Shaping a minibinder against a methionyl/leucyl tRNA synthetase domain

The surface covered by this binder is a set of helices and neighbouring loops, with both hydrophobic and charged side chains. It belongs to a methionyl/leucyl tRNA synthetase domain-containing protein from Candidatus Levybacteria bacterium CG10_big_fil_rev_8_21_14_0_10_36_7. All structures and binding effects here are model predictions, and experiments might tell a different story.

Target sequence: MIDGQKMSKSLGNVISPQQLIDLFGVDGARYLIARSFPSENDSDVGIERFKEKYNADLANNLGNLLSRVCKLGEGLTVEEEKFEIEKKYIELIDNLKFDEAIGWVFENYVDKSNNRLNEVAPWKLEADDAKRIEVLTECAQNLKRAAIYLQAVMPGTSENILKQLDGKIRALAGGLFPRI

Starting binder, 71 residues: SSRVERAFARALRRRSIRLAAAIIVASIFFDDDEAKEYVREFEGVDPDSPIEVLLEILRDYIRPFLRRRRR

Structure prediction before any mutation:
Amino acid sequence: MIDGQKMSKSLGNVISPQQLIDLFGVDGARYLIARSFPSENDSDVGIERFKEKYNADLANNLGNLLSRVCKLGEGLTVEEEKFEIEKKYIELIDNLKFDEAIGWVFENYVDKSNNRLNEVAPWKLEADDAKRIEVLTECAQNLKRAAIYLQAVMPGTSENILKQLDGKIRALAGGLFPRI
Amino acid sequence: SSRVERAFARALRRRSIRLAAAIIVASIFFDDDEAKEYVREFEGVDPDSPIEVLLEILRDYIRPFLRRRRR
Repeated sequence: MIDGQKMSKSLGNVISPQQLIDLFGVDGARYLIARSFPSENDSDVGIERFKEKYNADLANNLGNLLSRVCKLGEGLTVEEEKFEIEKKYIELIDNLKFDEAIGWVFENYVDKSNNRLNEVAPWKLEADDAKRIEVLTECAQNLKRAAIYLQAVMPGTSENILKQLDGKIRALAGGLFPRI
Repeated sequence: SSRVERAFARALRRRSIRLAAAIIVASIFFDDDEAKEYVREFEGVDPDSPIEVLLEILRDYIRPFLRRRRR
């Protein structure tokens, strides 16, 4: 008890498993943990760093991309795609580089889709414009690819994305990741 | 589960940040029965070495989702 006083100050930033789930949801908690390894973080599992990461990666990036694609592209056909997980991802996982592996997925499928949306600006185009349809279905396919990669880490999120985009882009009732 | 939470509290009292982190991973990624097994295993090893065991367990959890690894 007395021995823990200095440690409790050092460990006051350590978030418990239940706190993680309560704040970020099960999938959010799993994401944040997987992105923390291998750890180099002196603040470790600090709650403020986790909030920043959750909002940046999940709420404002992945979640926002899905919301924009579903809002603008509702009803558009999404063709079936046979997709194989790339060797690069498998190598990163096999070498225990989980942070880098997930970062690679975001860079190649989520960030690139956001860039494509900004380039084409489909919200400025008519709903039947060929470029609008092309970029929205392209982003939908990229979201499905990202979901396949993220299945082990965020299985509920992966399932929801795949259902939203199976065969066509469907309306999304609410954001997958509320801002915290 | 309360057993995992008590193990987490014990890890903090023992000043083992690495053991605490390993217990967090076990509780978040695995069901209660598996998490209890991993927590028991983690507490039986050197408190400063759980991170390597944790990373291998996480890899082995993820690998079945990679089709080329299912054989």

Each variant is made from the working design, the best one so far, and is compared with it.

1. Problem: What does F42L do in the binder's third helix? Solution: Computed binding goes up, and the change is kept. Neither Phe42 nor Leu42 makes steady contact with the target, so the interface offers no direct explanation.

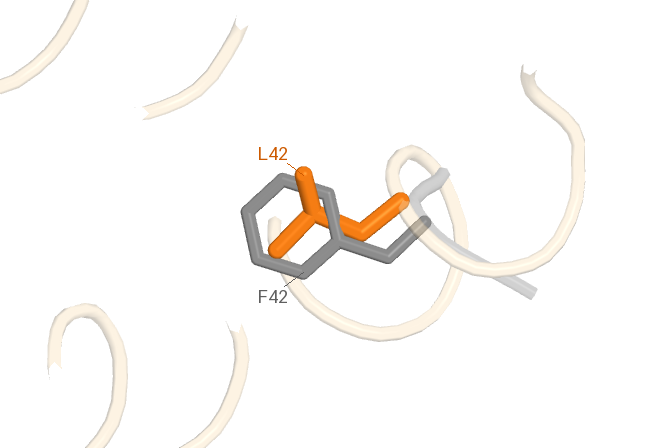
F42L, with no target residue near enough to draw; close-ups show the old side chain in gray, the new one in orange and target residues in blue. Only one of the repeated predictions is pictured each time, with dashes for its possible hydrogen bonds; the description keeps to bonds found in a majority of the models.

2. Problem: How does F8E fare in the first helix? Solution: It is strongly disfavored by the calculation. Phe8 rests against the target's Val14, Ser16 and Pro17, while Glu8 finds no steady partner. The binder shifts, and its Val25 loses the target's Phe37. A flexible, charged side chain probably cannot replace the broad face of a ring here.

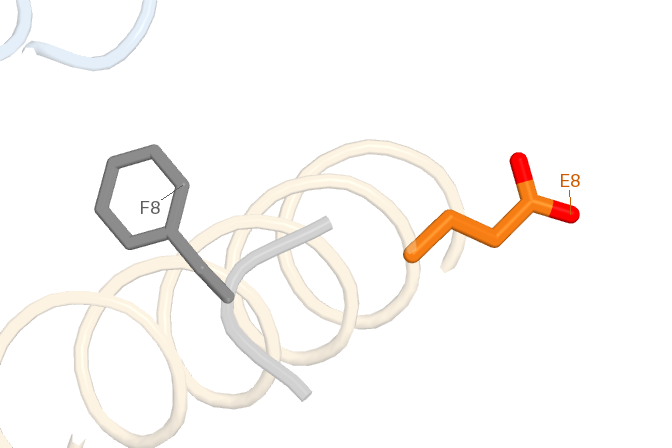
F8E, with the old binder laid onto the new pose and no target residue near enough to draw.

3. Problem: What follows from E56D, which shortens an acidic side chain in the fourth helix? Solution: The predicted loss is large. Glu56 only grazes the target's Leu96, yet with Asp56 the binder can no longer be placed reliably. So faint a contact hardly explains this, though aspartate's poorer fit to helices may contribute.

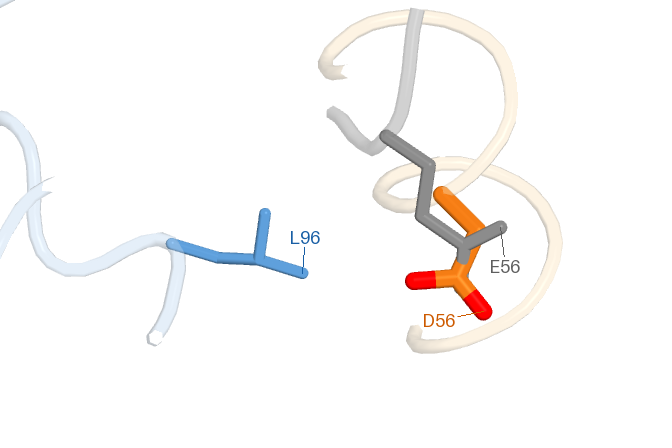
E56D near the target's Leu96, with the variant laid onto the earlier pose.

4. Problem: What happens when R15I/R63Y replaces two arginines? Solution: The variant is expected to be a much weaker binder, with no trustworthy docking arrangement. The binder's Arg15, in a loop, has no steady target contact, but Arg63 in the fourth helix forms a salt bridge with the target's Asp94. Losing that charge pair is a plausible cause, although neither change is tested alone.

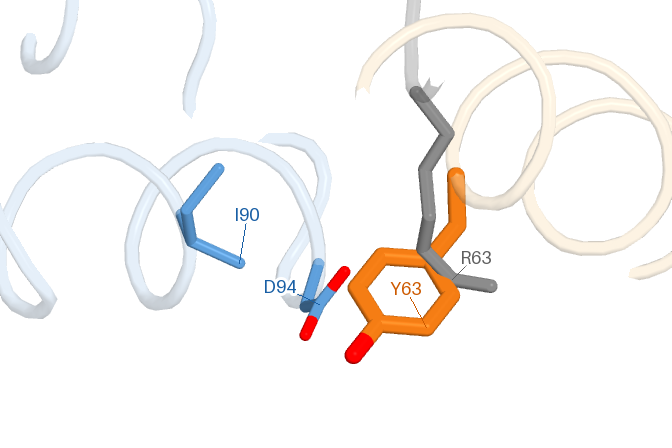
R63Y beside the target's Ile90 and Asp94.

5. Problem: How does the fourth helix respond to L55F/F65G? Solution: Computed binding drops sharply, and the binder's placement becomes uncertain. Leu55 normally nestles among the target's Phe37, Leu96 and Phe98, and Phe65 covers its Gln151 and Ala152. A ring may crowd the first site, while glycine strips the side chain from the second and may loosen the helix. Either could be responsible.

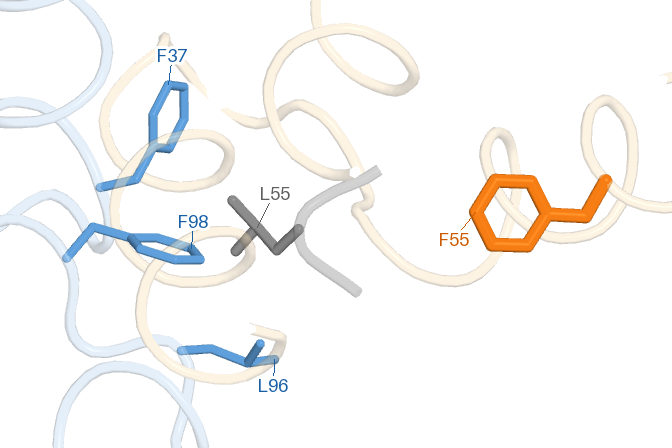
L55F among the target's Phe37, Leu96 and Phe98, with the variant laid onto the earlier pose.

6. Problem: What is the effect of R59Y, in the same helix? Solution: It is predicted to impair binding severely. Arg59 lies along the target's Ile93, Asp94, Leu96 and Phe98 and hydrogen-bonds to the Asp94 backbone. With Tyr59, no dependable binding mode emerges. Arginine's flexible carbon chain and polar tip seem to suit this mixed surface better than a rigid ring.

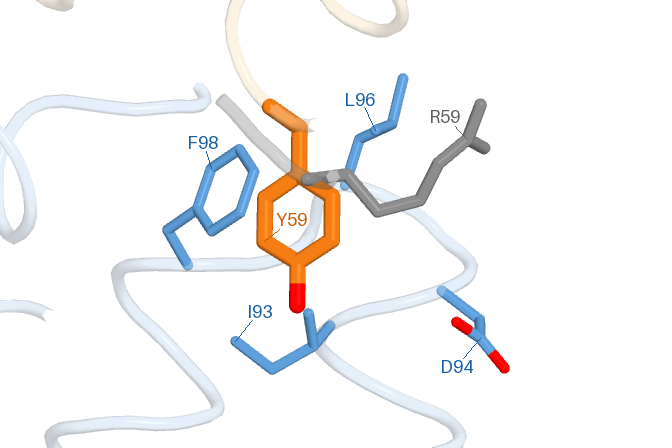
R59Y by the target's Ile93, Asp94, Leu96 and Phe98, with the variant laid onto the earlier pose.

7. Problem: What comes of I17E in the second helix? Solution: This is a predicted gain, and it joins the working design. Ile17 has no steady contact at this stage, whereas Glu17 lies against the target's Lys9, whose positive charge likely suits an acidic neighbour. Elsewhere, the binder's Ala21 and Ile24 pick up the target's Ser8 and Leu11, respectively, and binder Tyr61 hydrogen-bonds to the backbone of target Ala152.

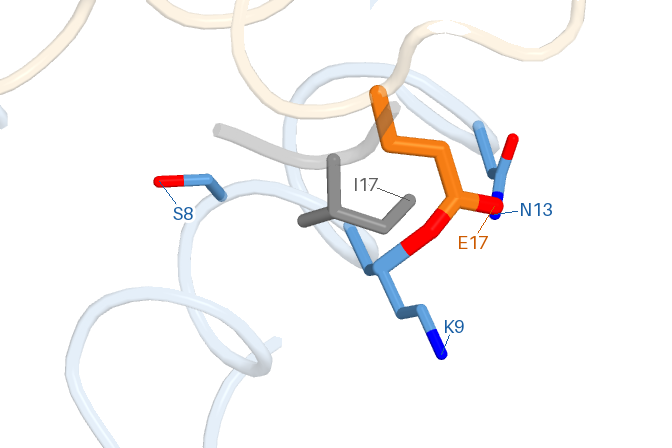
I17E near the target's Ser8, Lys9 and Asn13.

8. Problem: What does F8Y/R18D do across the first two helices? Solution: The pair is favored by the calculation and carried forward. Phe8 touches the target's Ser16 and Pro17; Tyr8 stays on Ser16 and adds hydrogen bonds to the backbone of target Gly12 and Ile15. The binder's Arg18 touches target Gln5, while Asp18 has no steady partner here. A ring with a hydroxyl may help, as may removing positive charge near the target's Lys9, but the two effects cannot be separated.

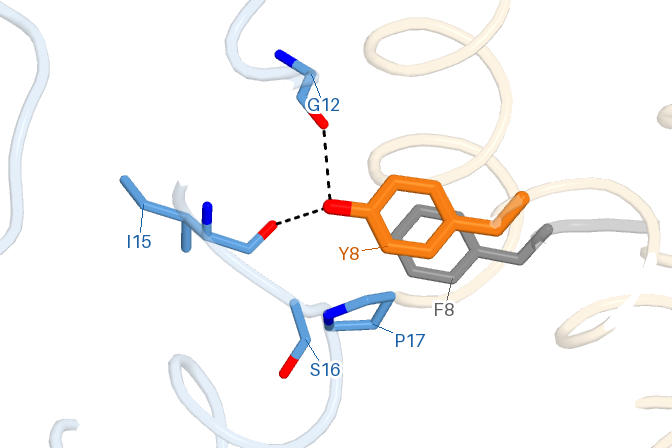
F8Y beside the target's Gly12, Ile15, Ser16 and Pro17.

9. Problem: How does the second helix take F29L? Solution: The result is a large predicted loss. Like Phe29, Leu29 sits against the target's Arg30 and Ile33 and makes a backbone hydrogen bond to Arg30. These unchanged partners leave the loss unexplained, though the ring may fill the space more completely.

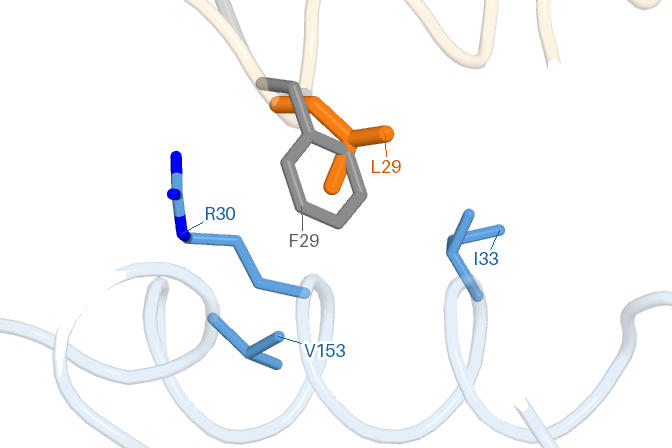
F29L beside the target's Arg30, Ile33 and Val153.

10. Problem: What does L58I, a swap between isomers in the fourth helix, do? Solution: Computed binding goes down. Both side chains touch the target's Phe98, so the contacts do not tell them apart. Isoleucine branches closer to the backbone, which may fit the helix or the site less comfortably.

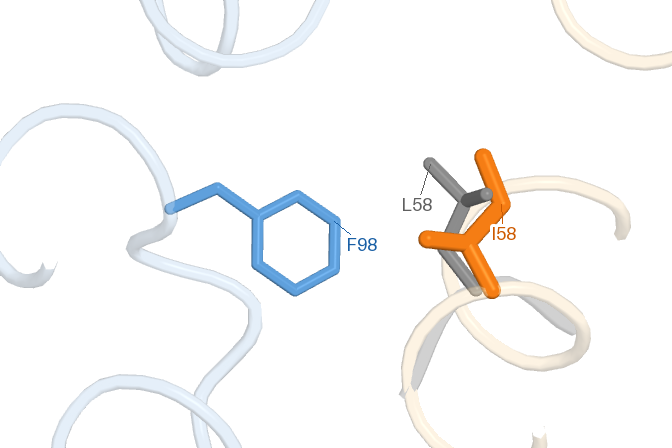
L58I next to the target's Phe98.

11. Problem: What is the effect of R69S in the binder's tail? Solution: Predicted binding is about the same, and the working design keeps Arg69. The arginine just brushes the target's Phe83, Glu84 and Gln151. Ser69 touches target Ile85 as the binder's Leu66 loses that same partner, which may be an even trade.

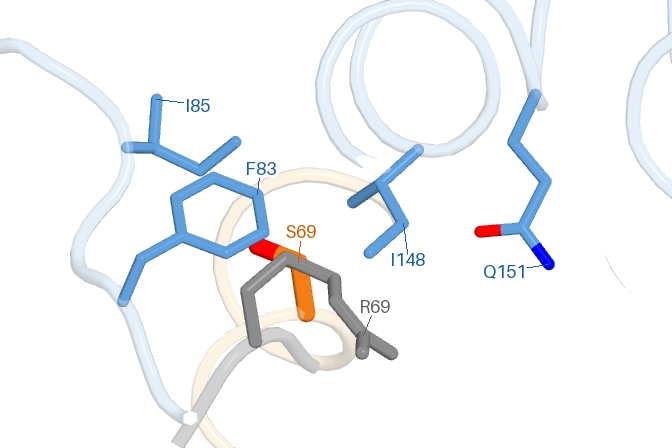
R69S near the target's Phe83, Ile85, Ile148 and Gln151.

12. Problem: How does F29I fare in the second helix? Solution: It is expected to be a far weaker binder. Ile29 retains the packing and backbone hydrogen bond that Phe29 makes with the target's Arg30, but loses target Ile33. Since leucine keeps Ile33 and also fares poorly, the missing ring is the likelier shared cause.

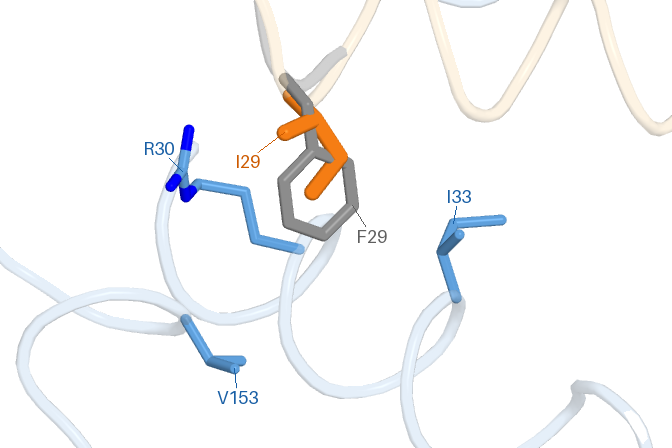
F29I beside the target's Arg30, Ile33 and Val153.

13. Problem: What follows from I28V/I51L, in the second and fourth helices? Solution: The pair is predicted to improve binding and becomes the working design. Val28 gives up the contacts of Ile28 with the target's Pro17 and Ile21, keeps Ala29, Arg30 and Ile33, and makes a backbone hydrogen bond to Arg30. Leu51, like Ile51, rests on target Phe37, and the binder's Arg70 gains target Phe83. The smaller valine may let the backbone settle closer, but neither change can be credited alone.

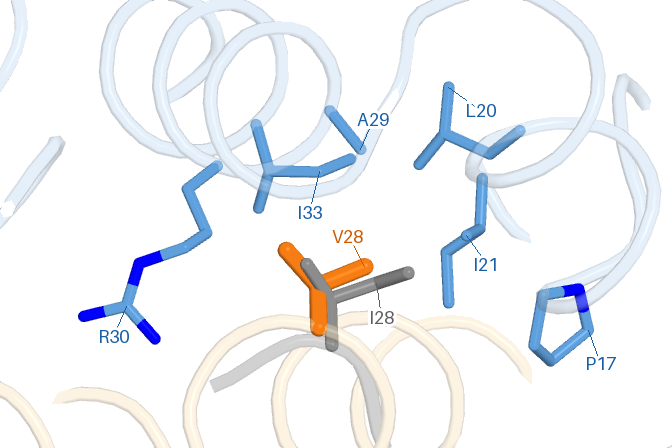
I28V among the target's Pro17, Leu20, Ile21, Ala29, Arg30 and Ile33.

14. Problem: What does R70L do near the end of the chain? Solution: Computed binding falls steeply. Arg70 stretches across the target's Lys82, Phe83 and Ile148 and hydrogen-bonds to the Glu81 backbone. Leucine is shorter and has no side-chain hydrogen-bond donor, which may be why the variant cannot be positioned with confidence.

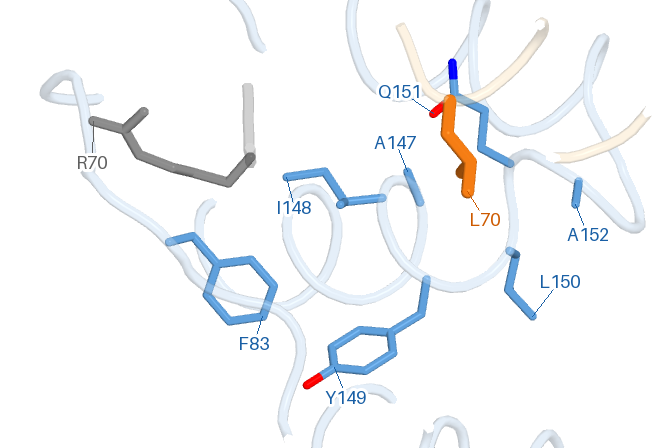
R70L near the target's Phe83, Ile148 and Gln151, with the variant laid onto the earlier pose.

15. Problem: What happens with A21S/F29L, both in the second helix? Solution: The variant is heavily disfavored by the calculation. Ala21 skims the target's Ser8, Lys9 and Gly12, while Ser21 has no steady contact. Leu29 leaves the Phe29 site at target Arg30, Ile33 and Val153 for Phe37, and as the binder shifts, its Tyr8 loses both hydrogen bonds to the target backbone. F29L alone gives a large predicted loss in variant 9, so it may be sufficient here; the serine's share is unknown.

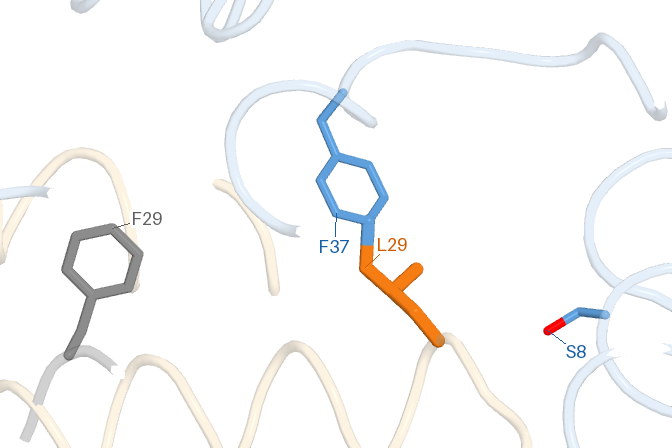
F29L with the target's Ser8 and Phe37, the old binder laid onto the new pose.

16. Problem: What is the effect of I62A in the fourth helix? Solution: A large loss is predicted. Ile62 fits against the target's Ile93, Phe98 and Ala152, whereas Ala62 scarcely reaches Ile93 and Ala152 and misses Phe98. Its lone methyl group probably leaves a gap in this hydrophobic patch.

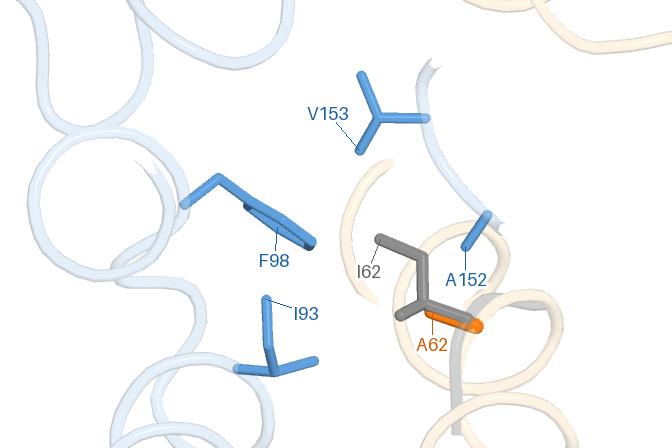
I62A among the target's Ile93, Phe98, Ala152 and Val153.

17. Problem: What comes of R68K in the tail? Solution: Computed binding is essentially unchanged, and the change is not adopted. Arg68 makes only glancing contact with the target's Gln151, and Lys68 has no steady partner. The charge is preserved, and there seems to be little contact to lose.

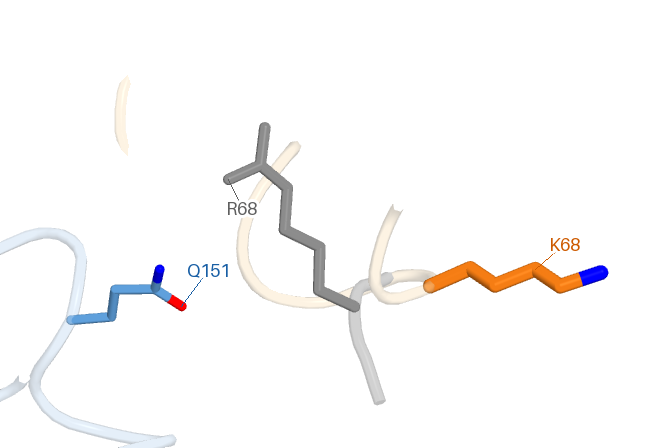
R68K near the target's Gln151.

18. Problem: How does E52H fare in the fourth helix? Solution: The calculation shows no clear preference, so Glu52 stays. It lightly touches the target's Ile2, and His52 just as lightly touches Leu96, suggesting a position on the fringe of the interface.

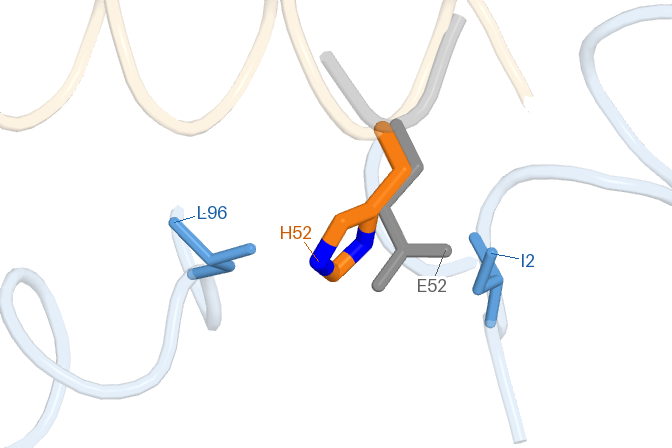
E52H with the target's Ile2 and Leu96.

The best design overall is variant 13, which carries F8Y/I17E/R18D/I28V/F42L/I51L. Its modelled interface is confident, and it is expected to be a much stronger binder than the starting design.

Final sequence: SSRVERAYARALRRRSEDLAAAIIVASVFFDDDEAKEYVRELEGVDPDSPLEVLLEILRDYIRPFLRRRRR

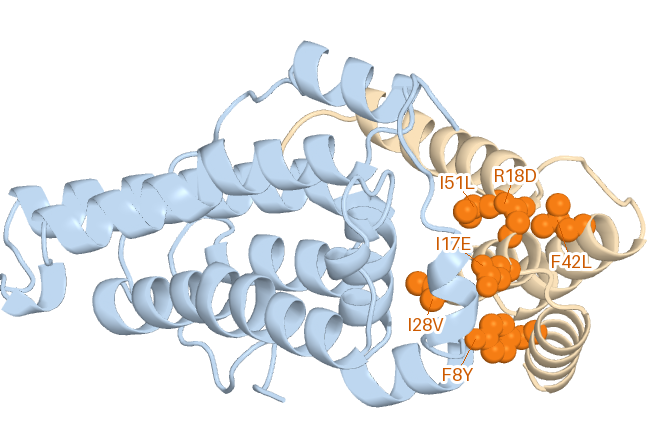
The final complex, with the target in pale blue, the binder in pale orange and side chains that differ from the start as orange spheres.

So what does this target want? The predictions favor a well-fitted hydrophobic core. The binder's Leu51, Leu55, Leu58 and Ile62 cover the target's Phe37, Ile93 and Phe98, with binder Phe65 and Leu66 extending the patch. Binder Val28 and the ring of Phe29 meet target Arg30 and Ile33, and both make backbone hydrogen bonds to Arg30.

Around that core, the predictions favor an aromatic residue at binder position 8, where tyrosine also bonds to the target backbone, and acidic residues near the target's Lys9. In the final model, binder Glu17 hydrogen-bonds to target Asn13 and binder Asp18 forms a salt bridge with Lys9. Long arginines suit binder positions 59 and 70, and probably 63, opposite the target's Asp94.

Binder positions 52, 68 and 69 tolerate the changes tried. The calculations argue against glutamate at 8, leucine or isoleucine at 29, aspartate at 56, isoleucine at 58, alanine at 62, and tyrosine at 59 or leucine at 70 in place of arginine.